# Side-chain recognition between a nanobody and TusB/DsrH

The target is the sulfur relay protein TusB/DsrH from Acinetobacter.

Target sequence: MSNSTLFLIQGDYSKAASLLTQLQQMATPQDQIVLMAESILLYAEPALESYTLYILKADTDVLPEVKSLPLNIIDYSEFSNLLLQHTRCISLK

Starting nanobody, numbered sequentially along the chain: QVQLVESGGGMVQPGGSLRLSCAASGFTFDYLYSSWVRRAPGKGPEWVSYIIIIIGHIDYADSVKGRFTISRDNAKNTLYLQMNSLKPEDTALYYCARLERPEGFVFEFIWGQGTQVTVSS

Here is the predicted structure of the unmutated complex.
């Protein structure tokens, strides 16, 4: 169903500015984002405000506070389904 | 151009074993996800097993857990599904799906044509 691109953001937090810039240049409003590993620290960035964001449940140990926020926290099975729903995927590191 | 070719299907008696292969041909830099999906007669698609390579995670549908094993051989660029203790309910067309990067920065889903598995006495 989805013609949108799924973006996987996996970079070190030290690369945040570069990752957000690349994302803003490449993404369209319907594209969806998975924040992974250290990149979950970007969850509140203004640049990401207009996108649907996903965070892996396994990564929430990096920032436990996100468990109590109205965020899309997904397990690996849900991540697999998300990948299968998109025809295109871009990994930014 | 990457193409996926499944093989290893066939007819087998209940309790038997088969090993499905999904070979990728053509150039690809890498892939980050692969799965086996099956479609039984008169039913919609059902995922069977997957590998999420970027995080190193493998899982199986409850209906096949303990009987099926997904694996890969990177040197041959081939995904496998070892199917043991086959049941009539496993009868289906089995598809390989892989998220490949044949050029550029974009990963694209590529699907095989499927290989038929029929389990009957």
């Amino acid at each position: 169903m989805s013609n949108s691109t799924l973006f996987l953001i996996q970079g070190d937090y030290s690369k945040a500015a570069s990752l957000l810039t690349q994302l803003q240049q490449m993404a369209t409003p319907q594209d969806q984002i998975v924040l992974m590993a250290e990149s979950i620290l970007l969850y509140a960035e203004p640049a990401l405000e207009s996108y649907t964001l996903y965070i892996l449940k396994a990564d929430t140990d990096v920032l436990p506070e996100v468990k109590s926020l109205p965020l899309n926290i997904i397990d690996y099975s849900e991540f697999s389904n998300l990948l299968l729903q998109h025809t295109r995927c871009i990994s930014l590191k | 151009q990457v193409q996926l070719v499944e093989s290893g299907g066939g007819m087998v008696q209940p309790g038997g074993s088969l090993r499905l292969s999904c070979a990728a041909s053509g150039f690809t830099f890498d892939y980050l996800y692969s799965s086996w999906v099956r479609r039984a007669p008169g039913k919609g698609p059902e995922w069977v097993s997957y590998i999420i390579i970027i995080i190193g995670h493998i899982d199986y549908a409850d209906s096949v857990k303990g009987r099926f094993t997904i694996s890969r051989d990177n040197a041959k660029n081939t995904l496998y599904l070892q199917m043991n203790s086959l049941k009539p309910e496993d009868t289906a067309l089995y598809y390989c799906a892989r998220l490949e990067r044949p050029e550029g920065f974009v990963f694209e889903f590529i699907w095989g044509q499927g290989t038929q598995v029929t389990v009957s006495s």

All structures and effects on binding described here are computed, and none has been tested by experiment.

## Trial 1. Ile55Val/Phe105Asn/Glu108Arg

In the starting nanobody, the first parent, Ile55 of CDR2 rests against target Tyr76 and Phe79. In CDR3, Phe105 grazes target Cys89 and Ile90, and Glu108 grazes Thr87. If Ile55Val/Phe105Asn/Glu108Arg is introduced, the predicted verdict for binding is essentially no change, and the parent stays.

The shorter Val55 keeps target Tyr76 but loses Phe79. Asn105 and Arg108 add only faint contacts, with target Ser91 and Arg88 respectively. The individual effects may be small or may cancel.

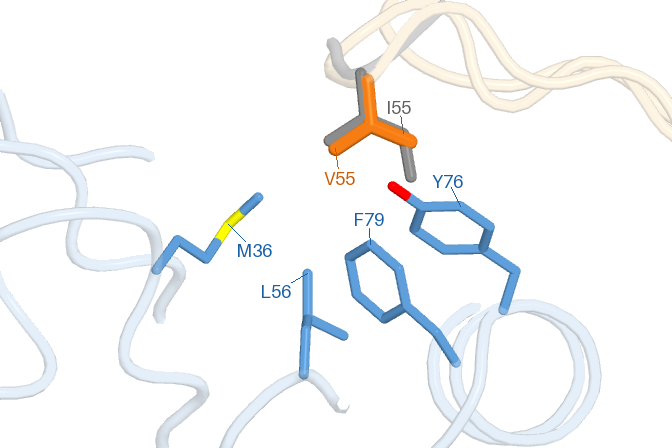
Ile55Val beside target Met36, Leu56, Tyr76 and Phe79, with the old side chain gray, the new one orange and target residues blue. Here and below, any dashes link polar atoms that lie close in one sampled model; a bond that most other predictions lack is treated as absent in the text.

## Trial 2. Val106Gly

Val106Gly removes a CDR3 side chain that lies against Arg88 and Ile90 on a target strand. The variant behaves in the model as a severely compromised binder and is discarded.

No reliable bound arrangement emerges, so its contacts cannot be described. Glycine plausibly costs both nonpolar surface and backbone stiffness.

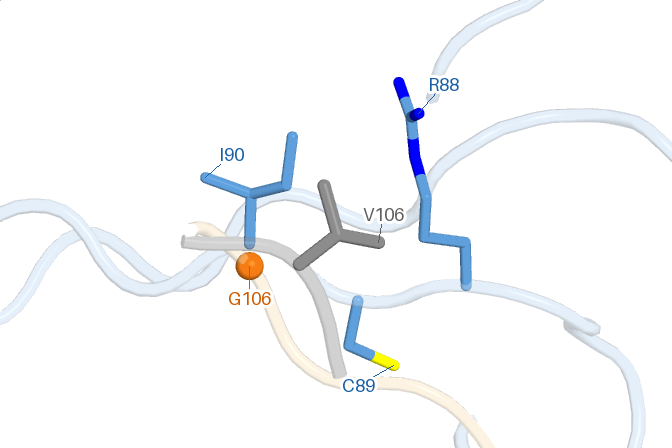
Val106Gly with target Arg88, Cys89 and Ile90.

## Trial 3. Phe105Ile

Phe105Ile puts a branched aliphatic group in place of a ring that only skims target Cys89 and Ile90. The variant is predicted to gain affinity for the target and becomes the parent.

Ile105 settles against Met26 on a target helix. Its compact shape appears to suit a nonpolar spot that neither phenylalanine nor the polar asparagine of trial 1 engages.

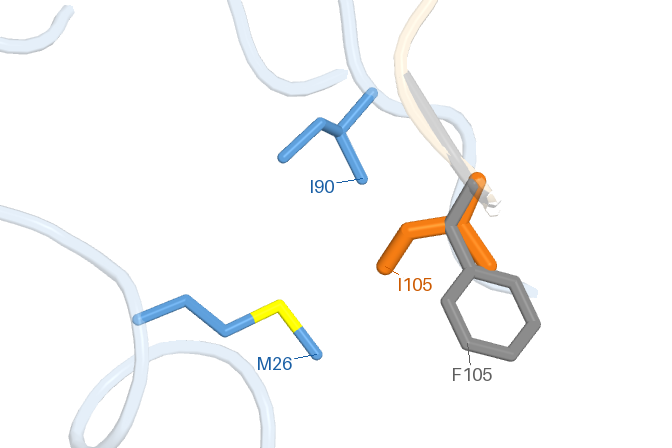
Phe105Ile near target Met26 and Ile90.

## Trial 4. Val106Ile

Val106Ile adds a carbon to the side chain that meets target Arg88 and Ile90. If it is introduced, the expected verdict is little change in binding, so valine remains.

Ile106 touches the same residues. Both side chains are β-branched and favor an extended backbone, which may explain why either serves.

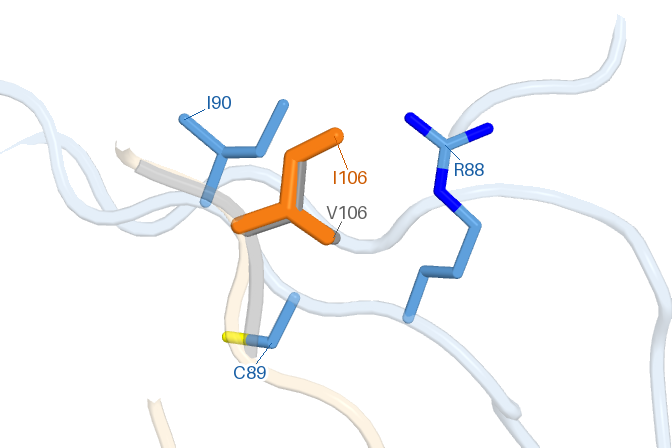
Val106Ile alongside target Arg88, Cys89 and Ile90.

## Trial 5. Pro102Ser

Pro102Ser alters a CDR3 residue that has no persistent contact with the target. The variant is computed to behave as an improved binder and is carried forward.

Ser102 makes no lasting contact either, but the interface shifts. Binder Ile105 gains a main-chain hydrogen bond to the backbone of target Ser91, and binder Phe107 comes to rest on that serine, while Val106 loosens from target Arg88 and Ile90. In CDR2, Ile54 exchanges target Gln10 for Phe79. Removing the proline ring probably frees CDR3 to pair further along the target strand.

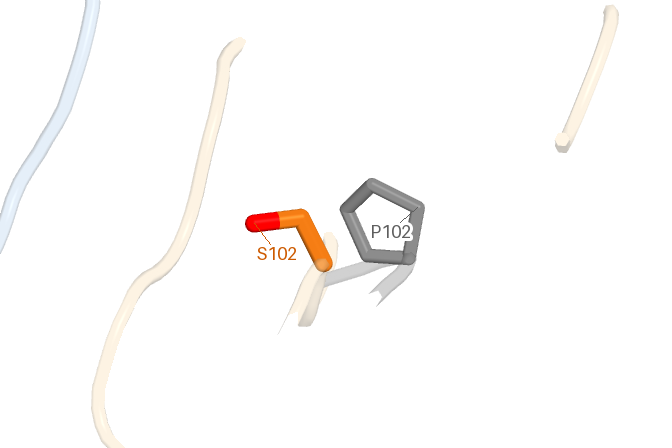
Pro102Ser, with no target residue near enough to be drawn.

## Trial 6. Tyr33Phe/Ile55Val/Phe107Tyr

Tyr33 of CDR1 hydrogen-bonds to target Ser80 and lies against helical Ser80, Leu83 and Leu84. Binder Ile55 contacts target Tyr76, while binder Phe107 pairs with the backbone of target Cys89 and rests on Ser91. The Tyr33Phe/Ile55Val/Phe107Tyr variant is expected to lose affinity and is set aside.

The mutated residues keep these contacts except the hydrogen bond to target Ser80. Among other shifts, binder Tyr50 loses its bond to the backbone of target Ser77, and binder Trp47 replaces Trp111 against target Leu84. Weaker polar anchoring on the helix is a likely cause, though this trial cannot separate the mutations.

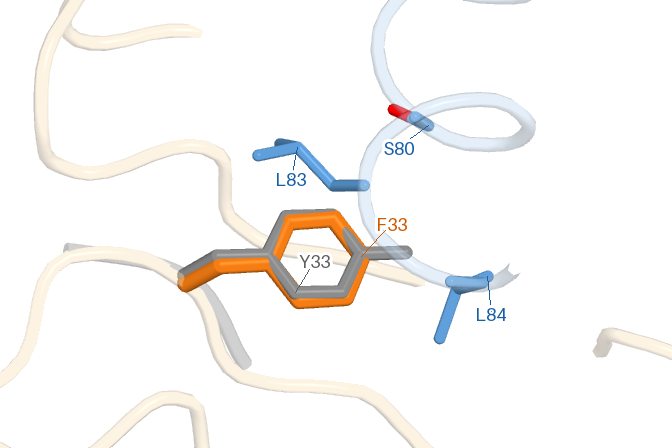
Tyr33Phe with target Ser80, Leu83 and Leu84.

## Trial 7. Val106Gly

Val106Gly is now made in a parent whose valine only brushes target Arg88, Cys89 and Ile90. If it is introduced here, the computed verdict is severe impairment, and the parent is retained.

Gly106 still skims target Cys89 and Ile90, but its neighbors let go of target Ser91: Ile105 loses its backbone hydrogen bond and Phe107 its packing. Valine therefore seems to matter mainly by holding this segment in a strand-like shape.

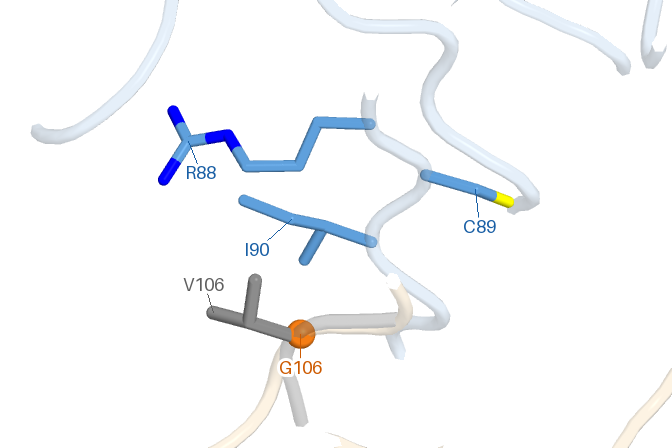
Val106Gly beside target Arg88, Cys89 and Ile90.

## Trial 8. Leu99Gln/Phe107Leu/Glu108Asn

All three mutations fall in CDR3. Leu99 contacts target Cys89, Phe107 bonds to that cysteine's backbone and leans on target Ser91, and Glu108 lightly touches target Thr87 and Arg88. Variant Leu99Gln/Phe107Leu/Glu108Asn is predicted to behave as a greatly compromised binder and is not kept.

The modeled complex is too uncertain to assign contacts. A polar amide at a nonpolar contact, or the loss of the aromatic ring, could contribute, but no single mutation can be blamed.

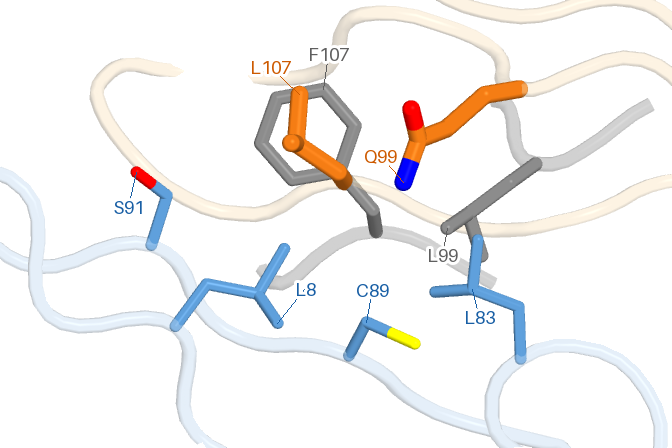
Phe107Leu and Leu99Gln with target Leu8, Leu83, Cys89 and Ser91.

## Trial 9. Tyr33Phe

Tyr33Phe, now alone, removes the hydroxyl from the ring that hydrogen-bonds to target Ser80 and covers Ser80, Leu83 and Leu84. The variant is predicted to lose affinity, so tyrosine stays.

Phe33 preserves the packing but cannot form the hydrogen bond. This points to the hydroxyl as a real contributor, and its absence could account for the result of trial 6.

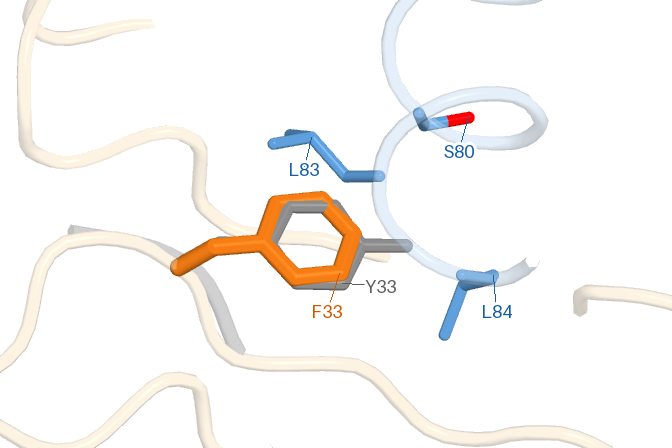
Tyr33Phe against target Ser80, Leu83 and Leu84.

## Trial 10. Leu32Ile/Ile55Val/Glu108His

Leu32 of CDR1 grazes target Leu8, binder Ile55 rests on target Tyr76, and binder Glu108 just reaches target Thr87 and Arg88. If Leu32Ile/Ile55Val/Glu108His is introduced, the predicted verdict is improvement, and all three mutations enter the parent.

Ile32 and Val55 keep their predecessors' contacts, whereas His108 lies firmly against target Arg88. Binder Val106 also regains that arginine, and Ile54 moves from target Phe79 back to Gln10. An imidazole ring offers arginine a flat packing surface, a plausible source of the gain, although His108 is not tested alone.

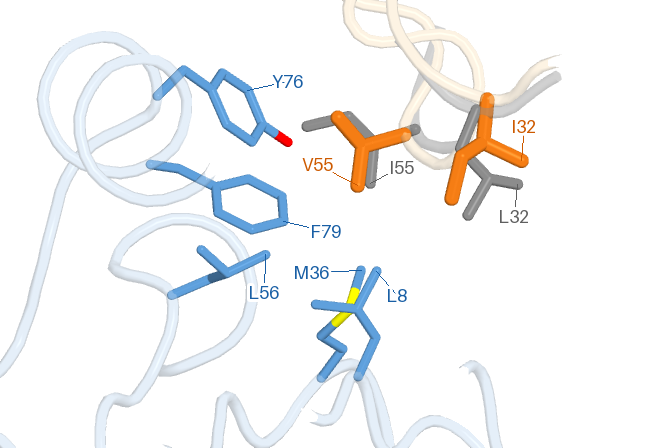
Ile55Val and Leu32Ile with target Leu8, Met36, Leu56, Tyr76 and Phe79.

## Trial 11. Leu99Ile

Leu99Ile moves the branch point of the side chain that touches target Cys89. The variant behaves in the model as a compromised binder, and leucine is retained.

Ile99 keeps target Cys89 and adds Leu83, binder Phe107 and Phe109 gain packing, and Ile54 trades target Gln10 for Phe79. These contacts do not explain the loss. Branching next to the backbone may fit poorly here.

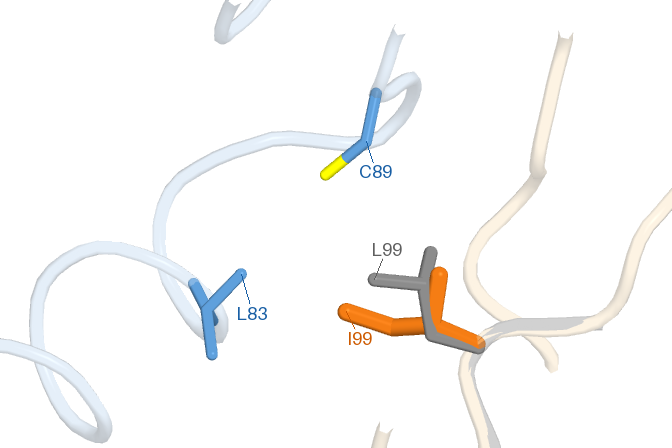
Leu99Ile near target Leu83 and Cys89.

## Trial 12. Val55Met/Leu99Gln/Phe107Tyr

In the parent, Val55 touches target Tyr76, Leu99 touches target Cys89, and Phe107 engages both the backbone of that cysteine and target Ser91. The Val55Met/Leu99Gln/Phe107Tyr variant is expected to lose a great deal of affinity and is dropped.

Met55 spreads over target Met36, Leu56, Tyr76 and Phe79. Gln99 adds hydrogen bonds to the backbone of target Leu83 and His86, while Tyr107 keeps its backbone pairing but leaves target Ser91. The new bonds may not repay the cost of stripping water from glutamine. That would agree with trial 8, though neither trial isolates Leu99Gln.

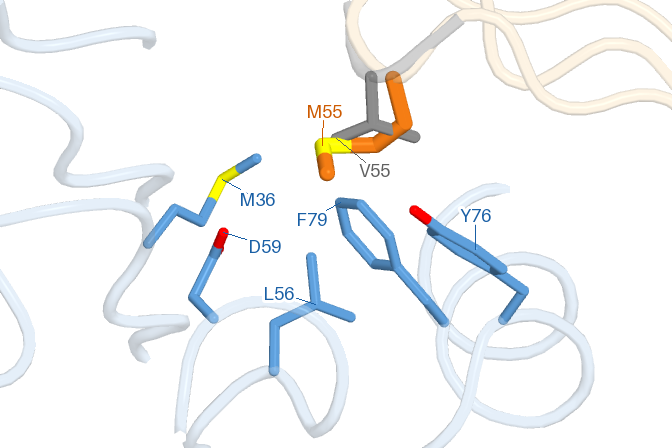
Val55Met among target Met36, Leu56, Asp59, Tyr76 and Phe79.

## Trial 13. Phe109Met

Phe109Met changes a CDR3 residue that sits on target Leu83 and Leu84 and pairs with the backbone of Thr87. If it is introduced, the computed verdict is improved binding, and the variant becomes the parent.

Met109 preserves those interactions and also packs against target Thr87, while binder Tyr50 gains packing with target Ser77. The flexible thioether chain probably follows this junction of helix and loop more closely than a rigid ring can.

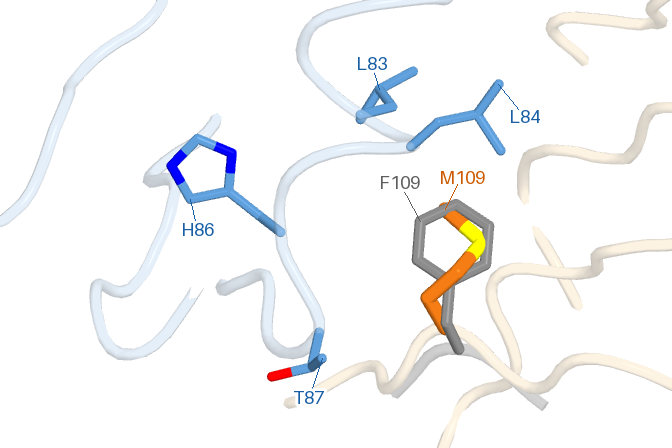
Phe109Met with target Leu83, Leu84, His86 and Thr87.

## Trial 14. Ile54Asn/Leu99Ile/His108Phe

Binder Ile54 lies against target Gln10 and Met36, Leu99 against target Cys89, and His108 against target Arg88. Variant Ile54Asn/Leu99Ile/His108Phe is predicted to behave as a much weaker binder, leaving the parent in place.

Asn54 has no stable target contact, Ile99 shifts from target Cys89 to Leu83, and Phe108 stays on target Arg88. Leu99Ile is already unfavorable alone, and losing nonpolar packing at position 54 may deepen the loss.

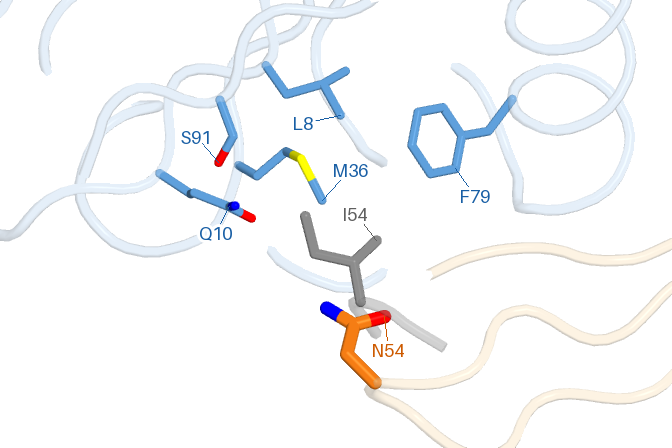
Ile54Asn near target Leu8, Gln10, Met36, Phe79 and Ser91.

## Trial 15. Phe107Tyr

Phe107Tyr adds a hydroxyl to the residue that pairs with the backbone of target Cys89 and rests on Ser91. The variant is expected to keep roughly the affinity of the parent and is not adopted.

Tyr107 makes the same contacts, so the hydroxyl appears to be tolerated without being used. The losses in trials 6 and 12 thus more likely stem from the accompanying mutations, although the parents differ.

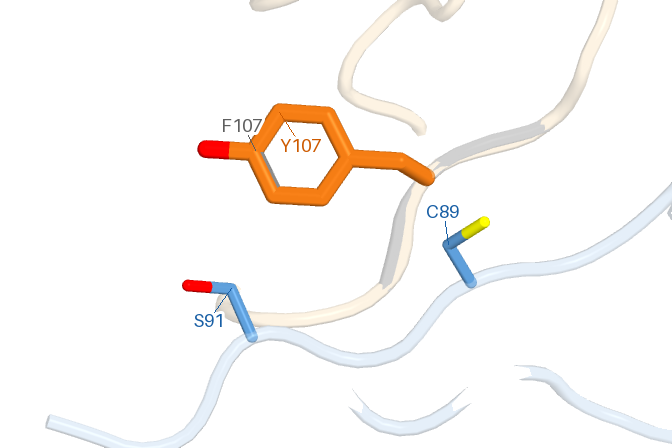
Phe107Tyr beside target Cys89 and Ser91.

## Trial 16. Ile54Leu

Ile54Leu replaces the side chain touching target Gln10 and Met36 with its isomer. If it is introduced, the predicted verdict is no appreciable change, and isoleucine stays.

Leu54 meets the same residues, suggesting that nonpolar bulk matters more here than the position of the branch.

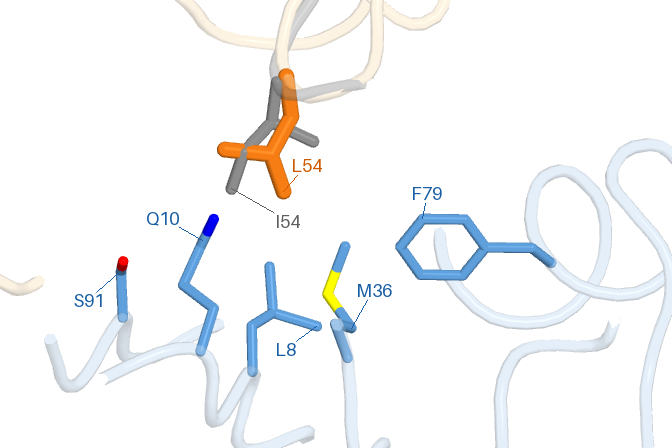
Ile54Leu with target Leu8, Gln10, Met36, Phe79 and Ser91.

## The final design and what the target favors

The best design is the variant from trial 13, which carries Leu32Ile/Ile55Val/Pro102Ser/Phe105Ile/Glu108His/Phe109Met and is predicted to bind far better than the starting nanobody.

Final sequence: QVQLVESGGGMVQPGGSLRLSCAASGFTFDYIYSSWVRRAPGKGPEWVSYIIIIVGHIDYADSVKGRFTISRDNAKNTLYLQMNSLKPEDTALYYCARLERSEGIVFHMIWGQGTQVTVSS

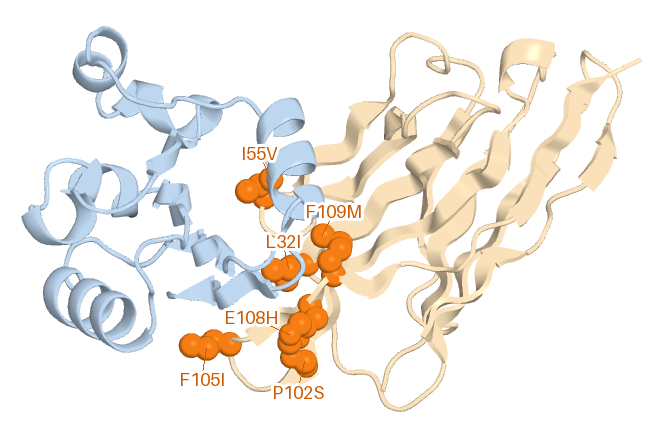
The final complex, with the target pale blue, the binder pale orange and side chains that differ from the start as orange spheres.

The predictions favor a CDR3 that runs along the target strand, with the backbones of binder residues 105, 107 and 109 bonded to target Ser91, Cys89 and Thr87. Serine in place of proline at 102 and a β-branched residue at 106 appear to support this pairing. The preferred side chains are isoleucine at 105 for target Met26 and Ile90, leucine at 99 for target Cys89, and methionine at 109 for target Leu83, Leu84 and Thr87. Phenylalanine or tyrosine serves at 107, and histidine at 108 may help against target Arg88.

On the target helix, the models favor binder Tyr33 with its hydroxyl bonded to target Ser80. Binder Tyr50 anchors at target Ser77, while binder Ile52, Val55 and His57 cover target Tyr76. Nearby, isoleucine or leucine at 54 suits target Gln10 and Met36.

The predictions argue against glycine at binder position 106, phenylalanine at 33 and isoleucine at 99, and, less certainly, against polar amides at 54 and 99. Added contacts alone do not ensure a predicted gain, which seems to depend as much on side-chain shape and backbone conformation.